Minibinder variants against a Pseudomonas DUF3077 domain-containing protein

The target is a DUF3077 domain-containing protein from Pseudomonas.

Target sequence: MPDYRPLPSFTPAGKPVLYVDASQNALELYESAQERLDAARQLALVLFCGDQQLDDSRVFAAFHLLLSDAAGLYEAAFAQYGQRVLPAG

Starting binder sequence: SEEEKIEERNKKDEKILKEMTFFLLDKLEKGKYNSLQVSDVLIGAVRAFLKISKDKETFKKIIEKLEILKEKYKDNKEAVESLEEMIERVKNN

Here is the predicted structure of the unmutated complex.
């Protein structure tokens, strides 16, 4: 049985458009969160090694999106362990 | 065990997110940014760290950085309000 939870998104209307199925396998949820976190880390490394050519406001928004989604995925994984719910299949 | 695998991954992820959080807080301290950029770091990084970590020593260090940022951004009412809200959230975590 799916358990759809909204992921934070940057929209002026505040209406979510992305959801995570919190009933998925917890390790897969962690791996998806790690992918977003790793993307954010790689972006930071590129910015350190390069010149200051990017709009700072857009850079912080990119980190916000990646890290907020990672946090939502981590939260879904933690909820599964707190409930010890089997995946919906 | 699955719990052991989750703990190992959480420890690694916690370390990476901790480093990212301080990197972004350092950027706010060394630069000059508006309240939306401050909020992006607080909601994107600090809040994310609070969701996966119980490291109270690091929470104390984060509060110290947020207080420094509050003084730096004191002329920006919206930024100060966001920083004050996050300080309370970290204290209550």
């Amino acid at each position: 049985m799916p358990d759809y939870r909204p992921l934070p998104s940057f929209t002026p209307a505040g209406k979510p458009v992305l959801y995570v199925d919190a009933s998925q396998n917890a390790l897969e949820l962690y791996e998806s969160a790690q992918e977003r976190l790793d993307a954010a880390r790689q972006l930071a490394l590129v910015l350190f090694c390069g010149d200051q050519q990017l709009d700072d406001s857009r850079v912080f928004a990119a980190f916000h999106l990646l890290l907020s989604d990672a946090a939502g995925l981590y939260e879904a994984a933690f909820a599964q362990y707190g409930q010890r719910v089997l995946p919906a299949g | 065990s699955e719990e052991e695998k989750i703990e190992e991954r959480n420890k690694k992820d916690e370390k990476i997110l901790k480093e990212m959080t301080f990197f972004l807080l350092d950027k706010l301290e060394k630069g000059k940014y508006n309240s939306l950029q401050v909020s992006d770091v607080l909601i994107g990084a600090v809040r994310a760290f609070l969701k996966i970590s119980k490291d109270k020593e690091t929470f104390k260090k984060i509060i110290e950085k947020l207080e420094i940022l509050k003084e730096k951004y004191k002329d920006n009412k919206e930024a100060v309000e966001s920083l004050e809200e996050m300080i309370e959230r970290v204290k209550n975590n």

All structures and changes in binding described here come from computation, and none from experiment.

1. E2L, in helix 1 of the binder, ranks about level with the starting design. The glutamate has no settled partner, whereas the leucine rests against target L27, and binder A48 picks up target L67. This extra hydrophobic contact seems to add little. The starting design remains the template, the best design so far and the one on which the next edits are made.

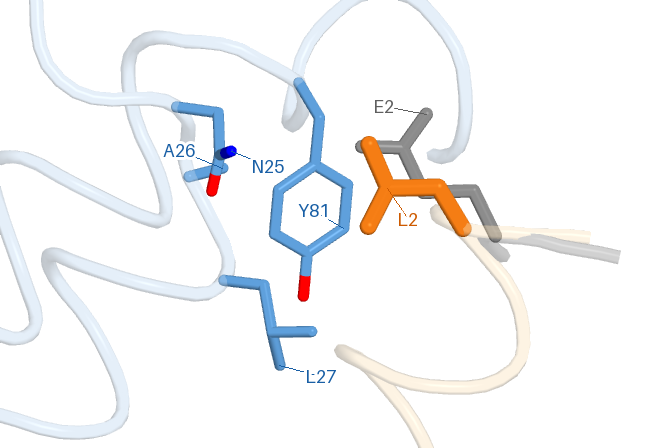
E2L near target N25, A26, L27 and Y81, with the old side chain in gray, the new one in orange and target residues in blue. Here and below, any dashes link polar atoms that lie close in one sampled model; some don't hold up in repeat predictions, and the text doesn't count them.

2. G44I/A45I, in helix 2, underperforms in silico. In the template, G44 grazes target H64, L67 and S68, and A45 grazes target L67. The variant cannot be placed reliably on the target, so its contacts are unknown. Two branched side chains may be too bulky for such a close approach, although either edit could be responsible. Neither is kept.

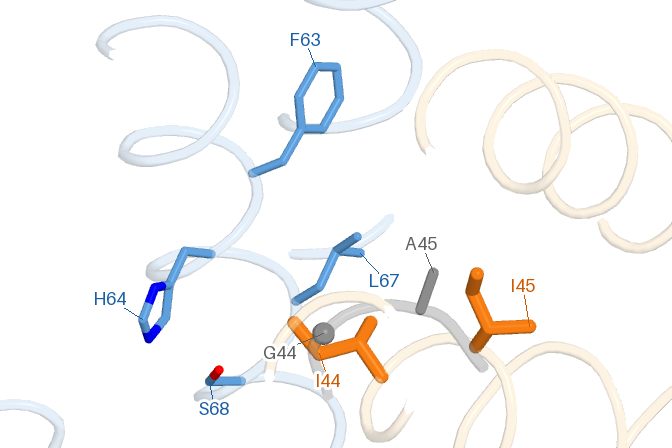
G44I/A45I with target F63, H64, L67 and S68.

3. E2D/F23V, both in helix 1, is predicted to be helpful. Unlike the longer glutamate, D2 hydrogen bonds to target N25 and lies against target L27. V23 keeps the phenylalanine's contact with target F48 but no longer reaches A44. Binder N10 also gains a hydrogen bond to target Y30. The new polar contacts could account for the gain, but the effects of the two edits cannot be separated. This variant becomes the template.

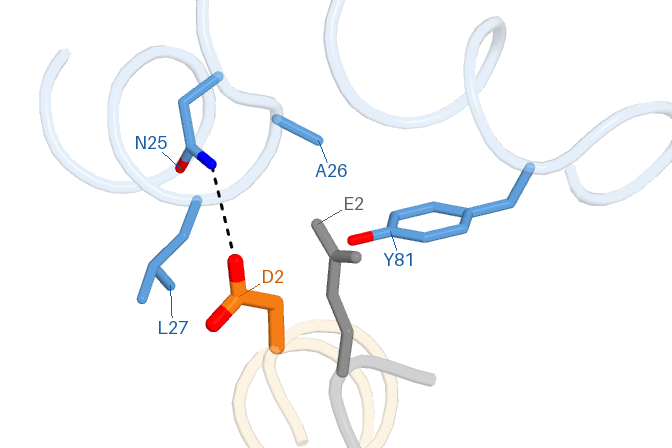
E2D beside target N25, A26, L27 and Y81.

4. L17S/S53E ranks far worse than the template. L17, in helix 1, spans target L37 and L67, while the small, polar serine retains only L37. Binder position 53 lies in a loop and has no lasting target contact with either side chain. Binder K27 also shifts from target F48 to the backbone of L47. Lost hydrophobic packing at position 17 is the likelier cause, though it is not tested alone. Both edits are dropped.

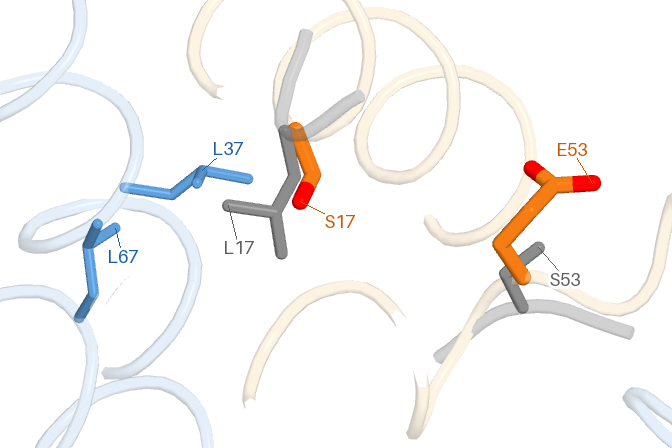
L17S/S53E, shown with target L37 and L67.

5. With K51V, in helix 2, the design is expected to be a stronger binder. The lysine forms a salt bridge with target E75, whereas the valine nestles against target Y74, E75 and F78. Binder R47 takes over the salt bridge, so the design appears to gain nonpolar contact with aromatic rings while E75 keeps a partner. Some packing is lost elsewhere, including that of binder I52 with target F78. K51V joins the template.

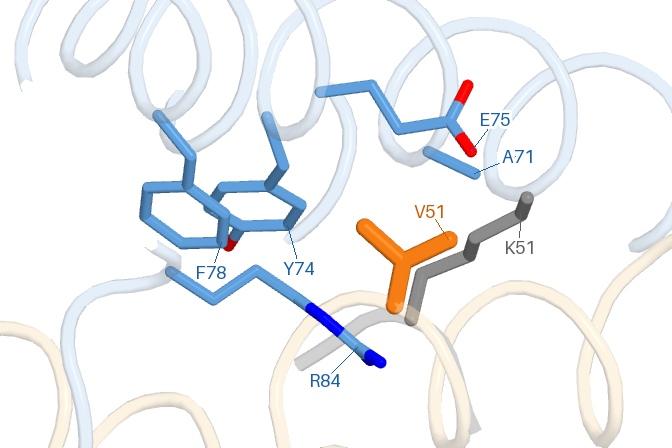
K51V among target A71, Y74, E75, F78 and R84.

6. N10I/K54Y is predicted to be harmless, with no benefit. N10, in helix 1, hydrogen bonds to target Y30; the isoleucine instead leans on target Y30, F78 and R84. In the binder's loop, Y54 reaches target R84, where the lysine had no regular partner. Binder D13 loses its hydrogen bond to target Y74, so added packing and lost polar contacts may cancel. The template is unchanged.

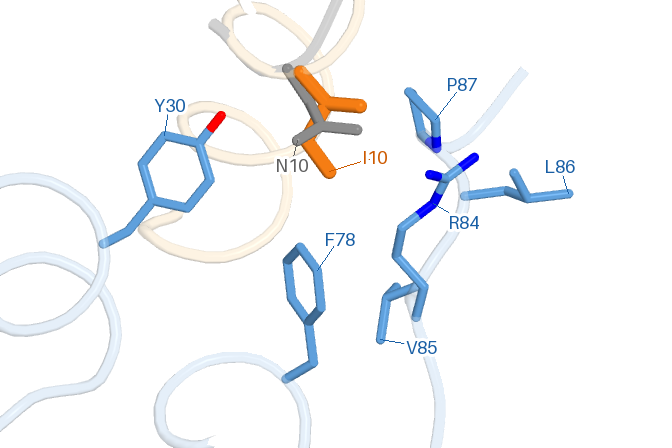
N10I with target Y30, F78 and the stretch from R84 to P87.

7. E3H/Q37H makes no appreciable difference to the ranking. Each histidine inherits the contacts of the residue it replaces: target Y81 for position 3 in helix 1, and target S57 and F60 for position 37 in helix 2. Binder R47 adds a hydrogen bond to target S68, without evident benefit. The edits are not carried forward.

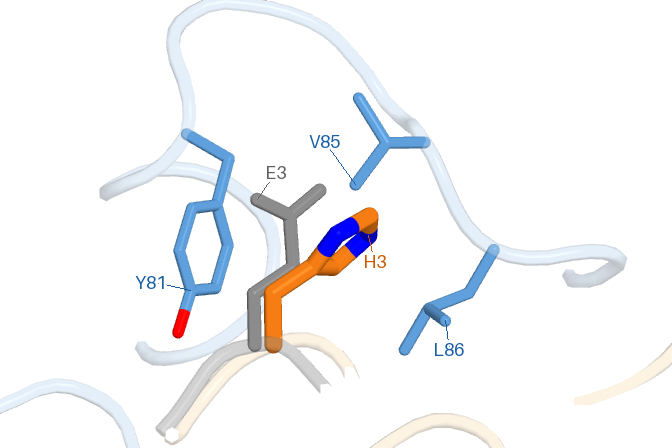
E3H next to target Y81, V85 and L86.

8. L24F, in helix 1, performs much like the template in silico. The leucine sits against target F60 and F63, and the phenylalanine keeps F63 while trading F60 for F48. Binder K27 and L28 also let go of target F60. The larger ring seems to redistribute contact across this aromatic patch without improving the fit, and the template keeps its leucine.

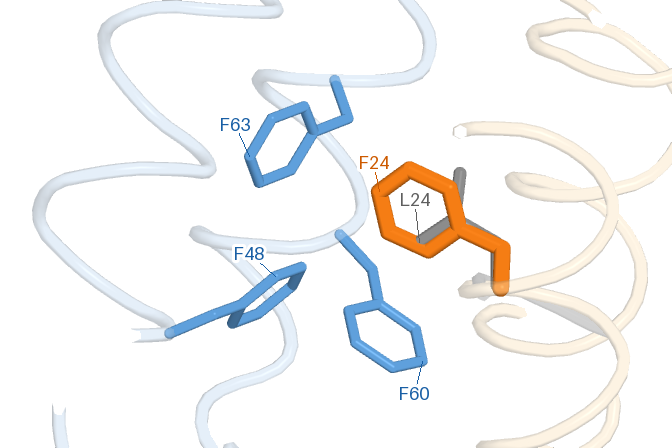
L24F against target F48, F60 and F63.

9. G44A/R47Y, in helix 2, ranks neither better nor worse. The alanine meets target F63 and L67, where the glycine only skimmed the surface, so there appears to be room for a methyl group. The tyrosine gives up the arginine's salt bridge with target E75 and lies along target P8, F10 and A71. Binder L24 and L28 lose target F60. Gains and losses plausibly balance, and neither edit is kept.

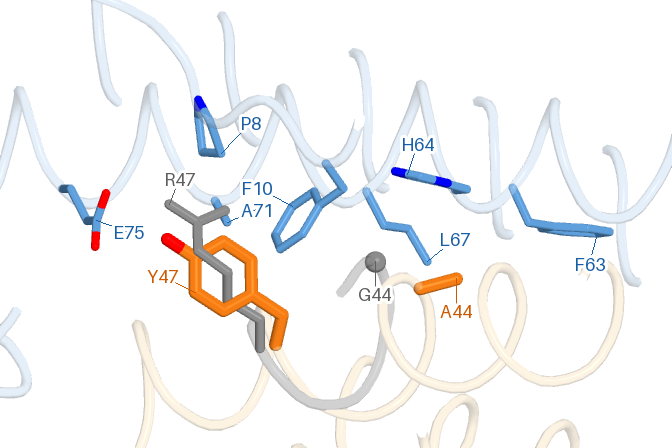
G44A/R47Y with target P8, F10, F63, H64, L67, A71 and E75.

10. D13L, in helix 1, is predicted to be very harmful. The aspartate hydrogen bonds to target Y30, Q34 and Y74. The leucine touches all of these, along with target A33 and L37, but cannot accept a hydrogen bond. Covering the target's hydroxyl and amide groups without offering them a polar partner probably costs much more than the packing returns. The template retains D13.

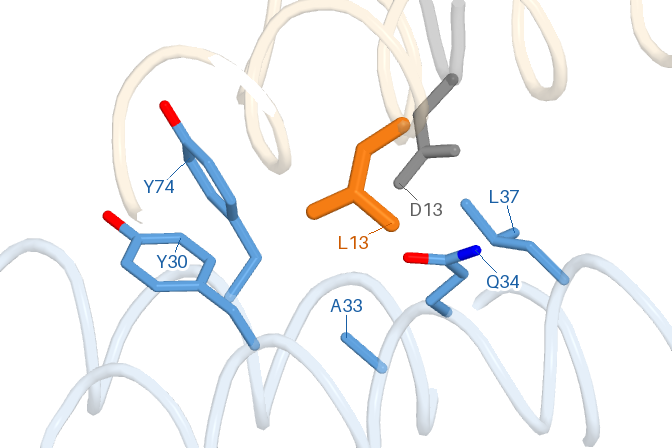
D13L amid target Y30, A33, Q34, L37 and Y74.

11. V23L, in helix 1, leaves predicted binding about where it was. Both side chains contact target F48, so the longer one finds no new partner. Nearby, binder K27 and Y33 take up target L54 while losing target F60 and D56, respectively. Either aliphatic residue seems adequate here, and the valine stays.

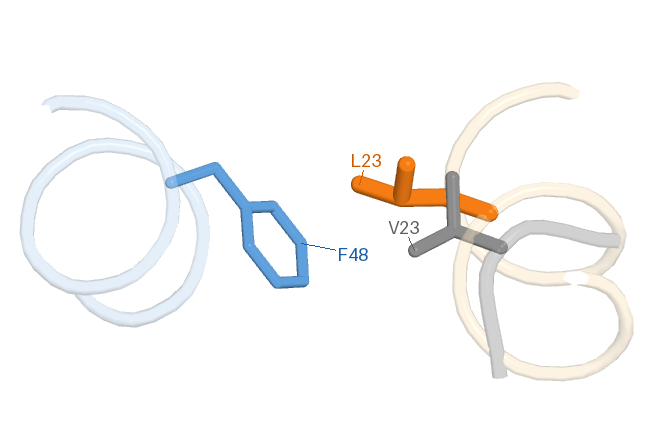
V23L beside target F48.

12. The L17K variant is expected to be a weaker binder. In the current template the leucine contacts target L67, which the lysine leaves for target L37 and Y74. Like the serine in variant 4, it brings a polar group into largely nonpolar surroundings and loses L67, suggesting that this position needs a hydrophobic side chain. The edit is discarded.

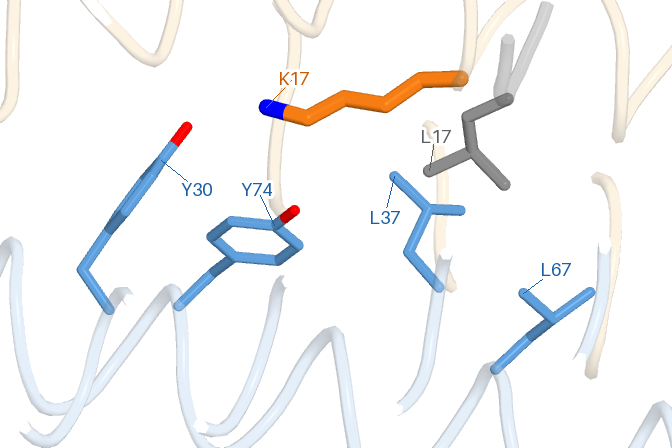
L17K with target Y30, L37, L67 and Y74.

13. E7L, in helix 1, is predicted to be harmless but no help. The glutamate only brushes target V85, and the leucine makes no consistent contact. Binder E3 gains a backbone hydrogen bond with target Y81, but position 7 itself seems too peripheral for a hydrophobic side chain to matter. The template stands.

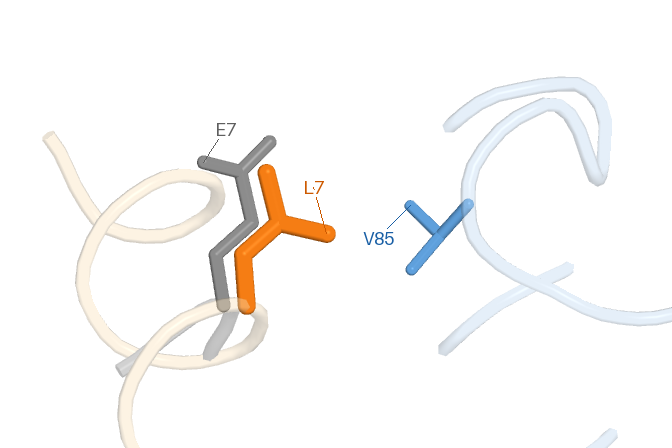
E7L near target V85.

14. D13Y underperforms by a wide margin in silico. The tyrosine lies against target L37 and Y74 but reproduces none of the aspartate's hydrogen bonds to target Y30, Q34 and Y74. Binder R9 also loses its hold on target Q34, and binder N10 its backbone hydrogen bond with target Y30. Together with D13L, this points to a polar site where bulk cannot replace a compact hydrogen bond acceptor. D13 stays.

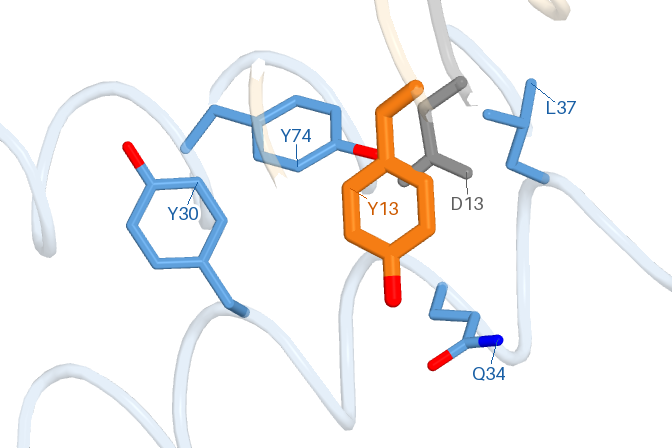
D13Y among target Y30, Q34, L37 and Y74.

15. D40L/I52F, in helix 2, ranks far worse. D40 hydrogen bonds to target H64 and the backbone of target A61; the leucine stays against target F60, A61 and H64 without those bonds. F52 contacts target Y74, as the isoleucine does. Elsewhere, binder N10 loosens its contact with target Y30, and binder L24 loses target F60. A wholly nonpolar residue at position 40, extra bulk at position 52, or both could explain the drop. Neither edit is kept.

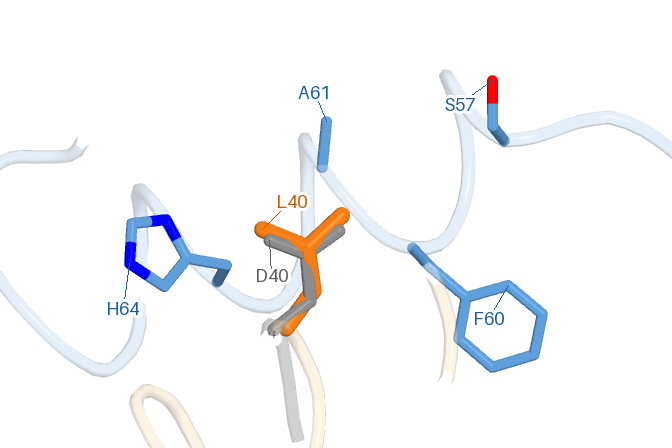
D40L with target S57, F60, A61 and H64.

16. K54N, in the loop after helix 2, is on a par with the template in silico. The lysine has no stable partner, and the asparagine makes only glancing contact with target R84, L86 and G89. As in variant 6, this loop position appears to contribute little. The template is unchanged.

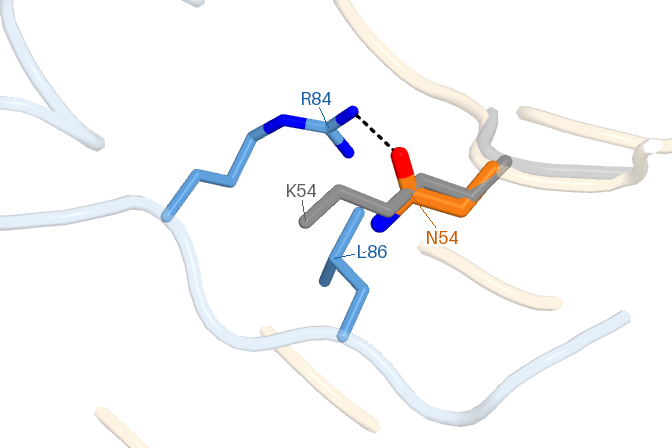
K54N near target R84 and L86.

17. M20I/I43F outperforms the template in silico. In helix 1, I20 keeps the methionine's contacts with target A40, R41 and F63, using a less flexible side chain. In helix 2, I43 only skims target H64 and S68, whereas F43 reaches target F10. Binder R47 gains a hydrogen bond to target S68, while binder K27 and L28 lose target F60 and binder V51 loses target Y74. The new aromatic pairing is a plausible source of the gain, but neither edit is tested alone. Both enter the template.

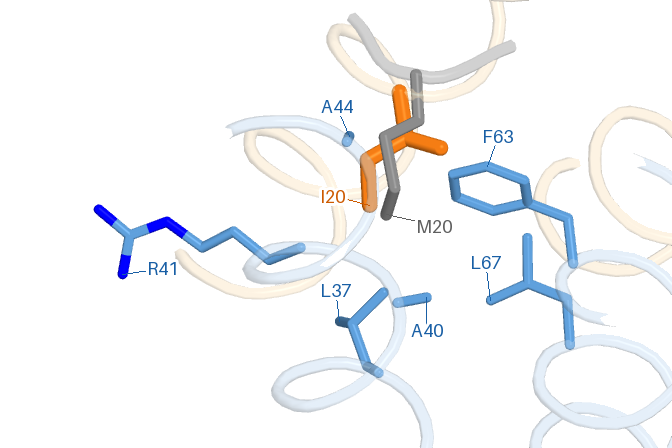
M20I amid target L37, A40, R41, A44, F63 and L67.

18. L24F, now made on the updated template, ranks about the same. This time the phenylalanine keeps the leucine's contacts with target F60 and F63 and adds F48. However, binder L17 loses target L67 and binder I20 loses target A40. The ring may fit at the expense of its neighbours along helix 1, and it is not adopted.

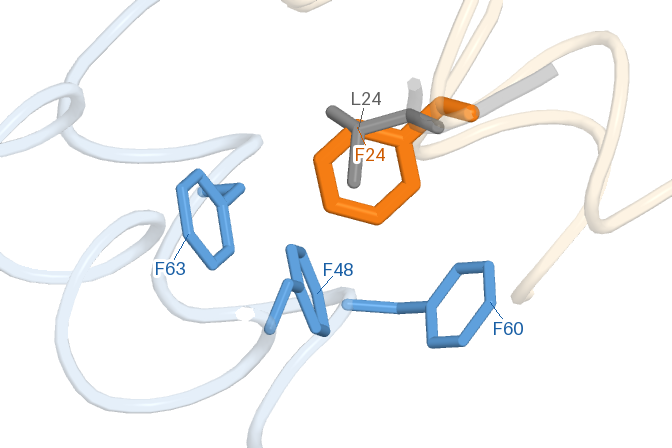
L24F on the updated template, with target F48, F60 and F63.

19. K27L/D40N is predicted to be neutral. In helix 1, L27 settles against target F48 and F60, where the lysine only grazed target L47 and F60. In helix 2, N40 stays against target F60 and H64 but loses the aspartate's hydrogen bonds. Those bonds therefore seem dispensable here, and their loss alone may not explain variant 15. Asparagine may be tolerated because it is still polar, or the new leucine may compensate. Neither edit is carried forward.

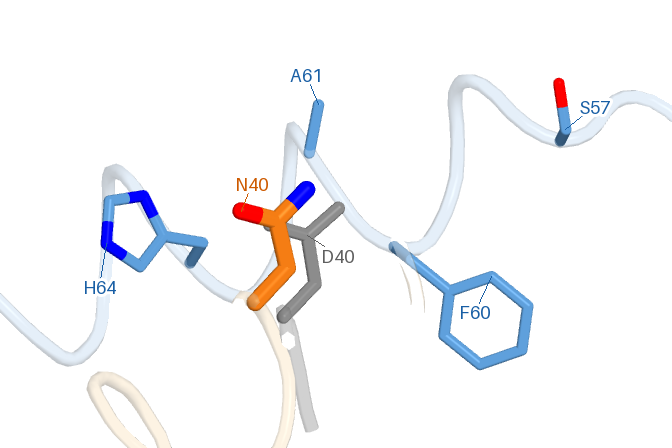
D40N beside target S57, F60, A61 and H64.

The best design overall is variant 17, which carries E2D/M20I/F23V/I43F/K51V. It ranks far better than the starting design, and its interface is predicted with confidence.

Final binder sequence: SDEEKIEERNKKDEKILKEITFVLLDKLEKGKYNSLQVSDVLFGAVRAFLVISKDKETFKKIIEKLEILKEKYKDNKEAVESLEEMIERVKNN

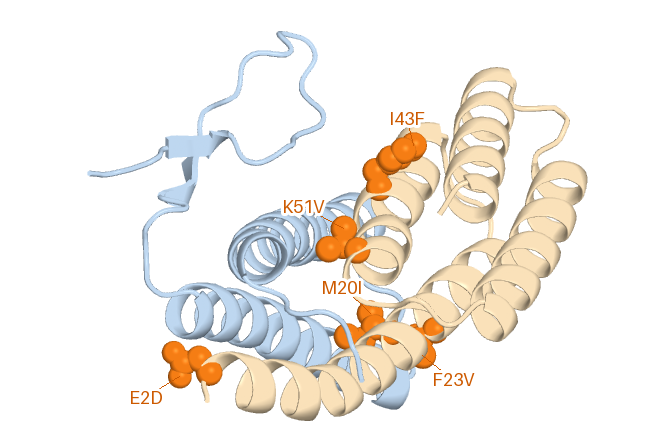
The whole final complex, with the target in pale blue, the binder in pale orange and side chains that differ from the start as orange spheres.

The predictions favor a binder that combines a specific polar site with hydrophobic contact along two helices. In helix 1, the clearest preference is for aspartate at position 13, hydrogen bonded to target Y30, Q34 and Y74 and flanked by binder R9 and N10. Next to it they favor leucine at position 17, against target L37 and L67. Binder I20 and L24 extend this nonpolar strip to target F63 and F60. In helix 2, they favor a small residue at position 44, and valine over lysine at position 51, near target A71 and E75. Binder position 40 is polar, aspartate or asparagine, in every variant that holds its rank. The binder combinations D2 with V23 and I20 with F43 are supported only as pairs.

The changes to avoid, by these predictions, are large nonpolar or aromatic residues at binder position 13, polar or charged residues at 17, and the combinations G44I/A45I and D40L/I52F. Extra hydrophobic bulk at binder positions 2, 7, 24 or 54 brings no predicted gain in the variants tried. Matching the local chemistry of this target appears to matter more than simply touching more of it.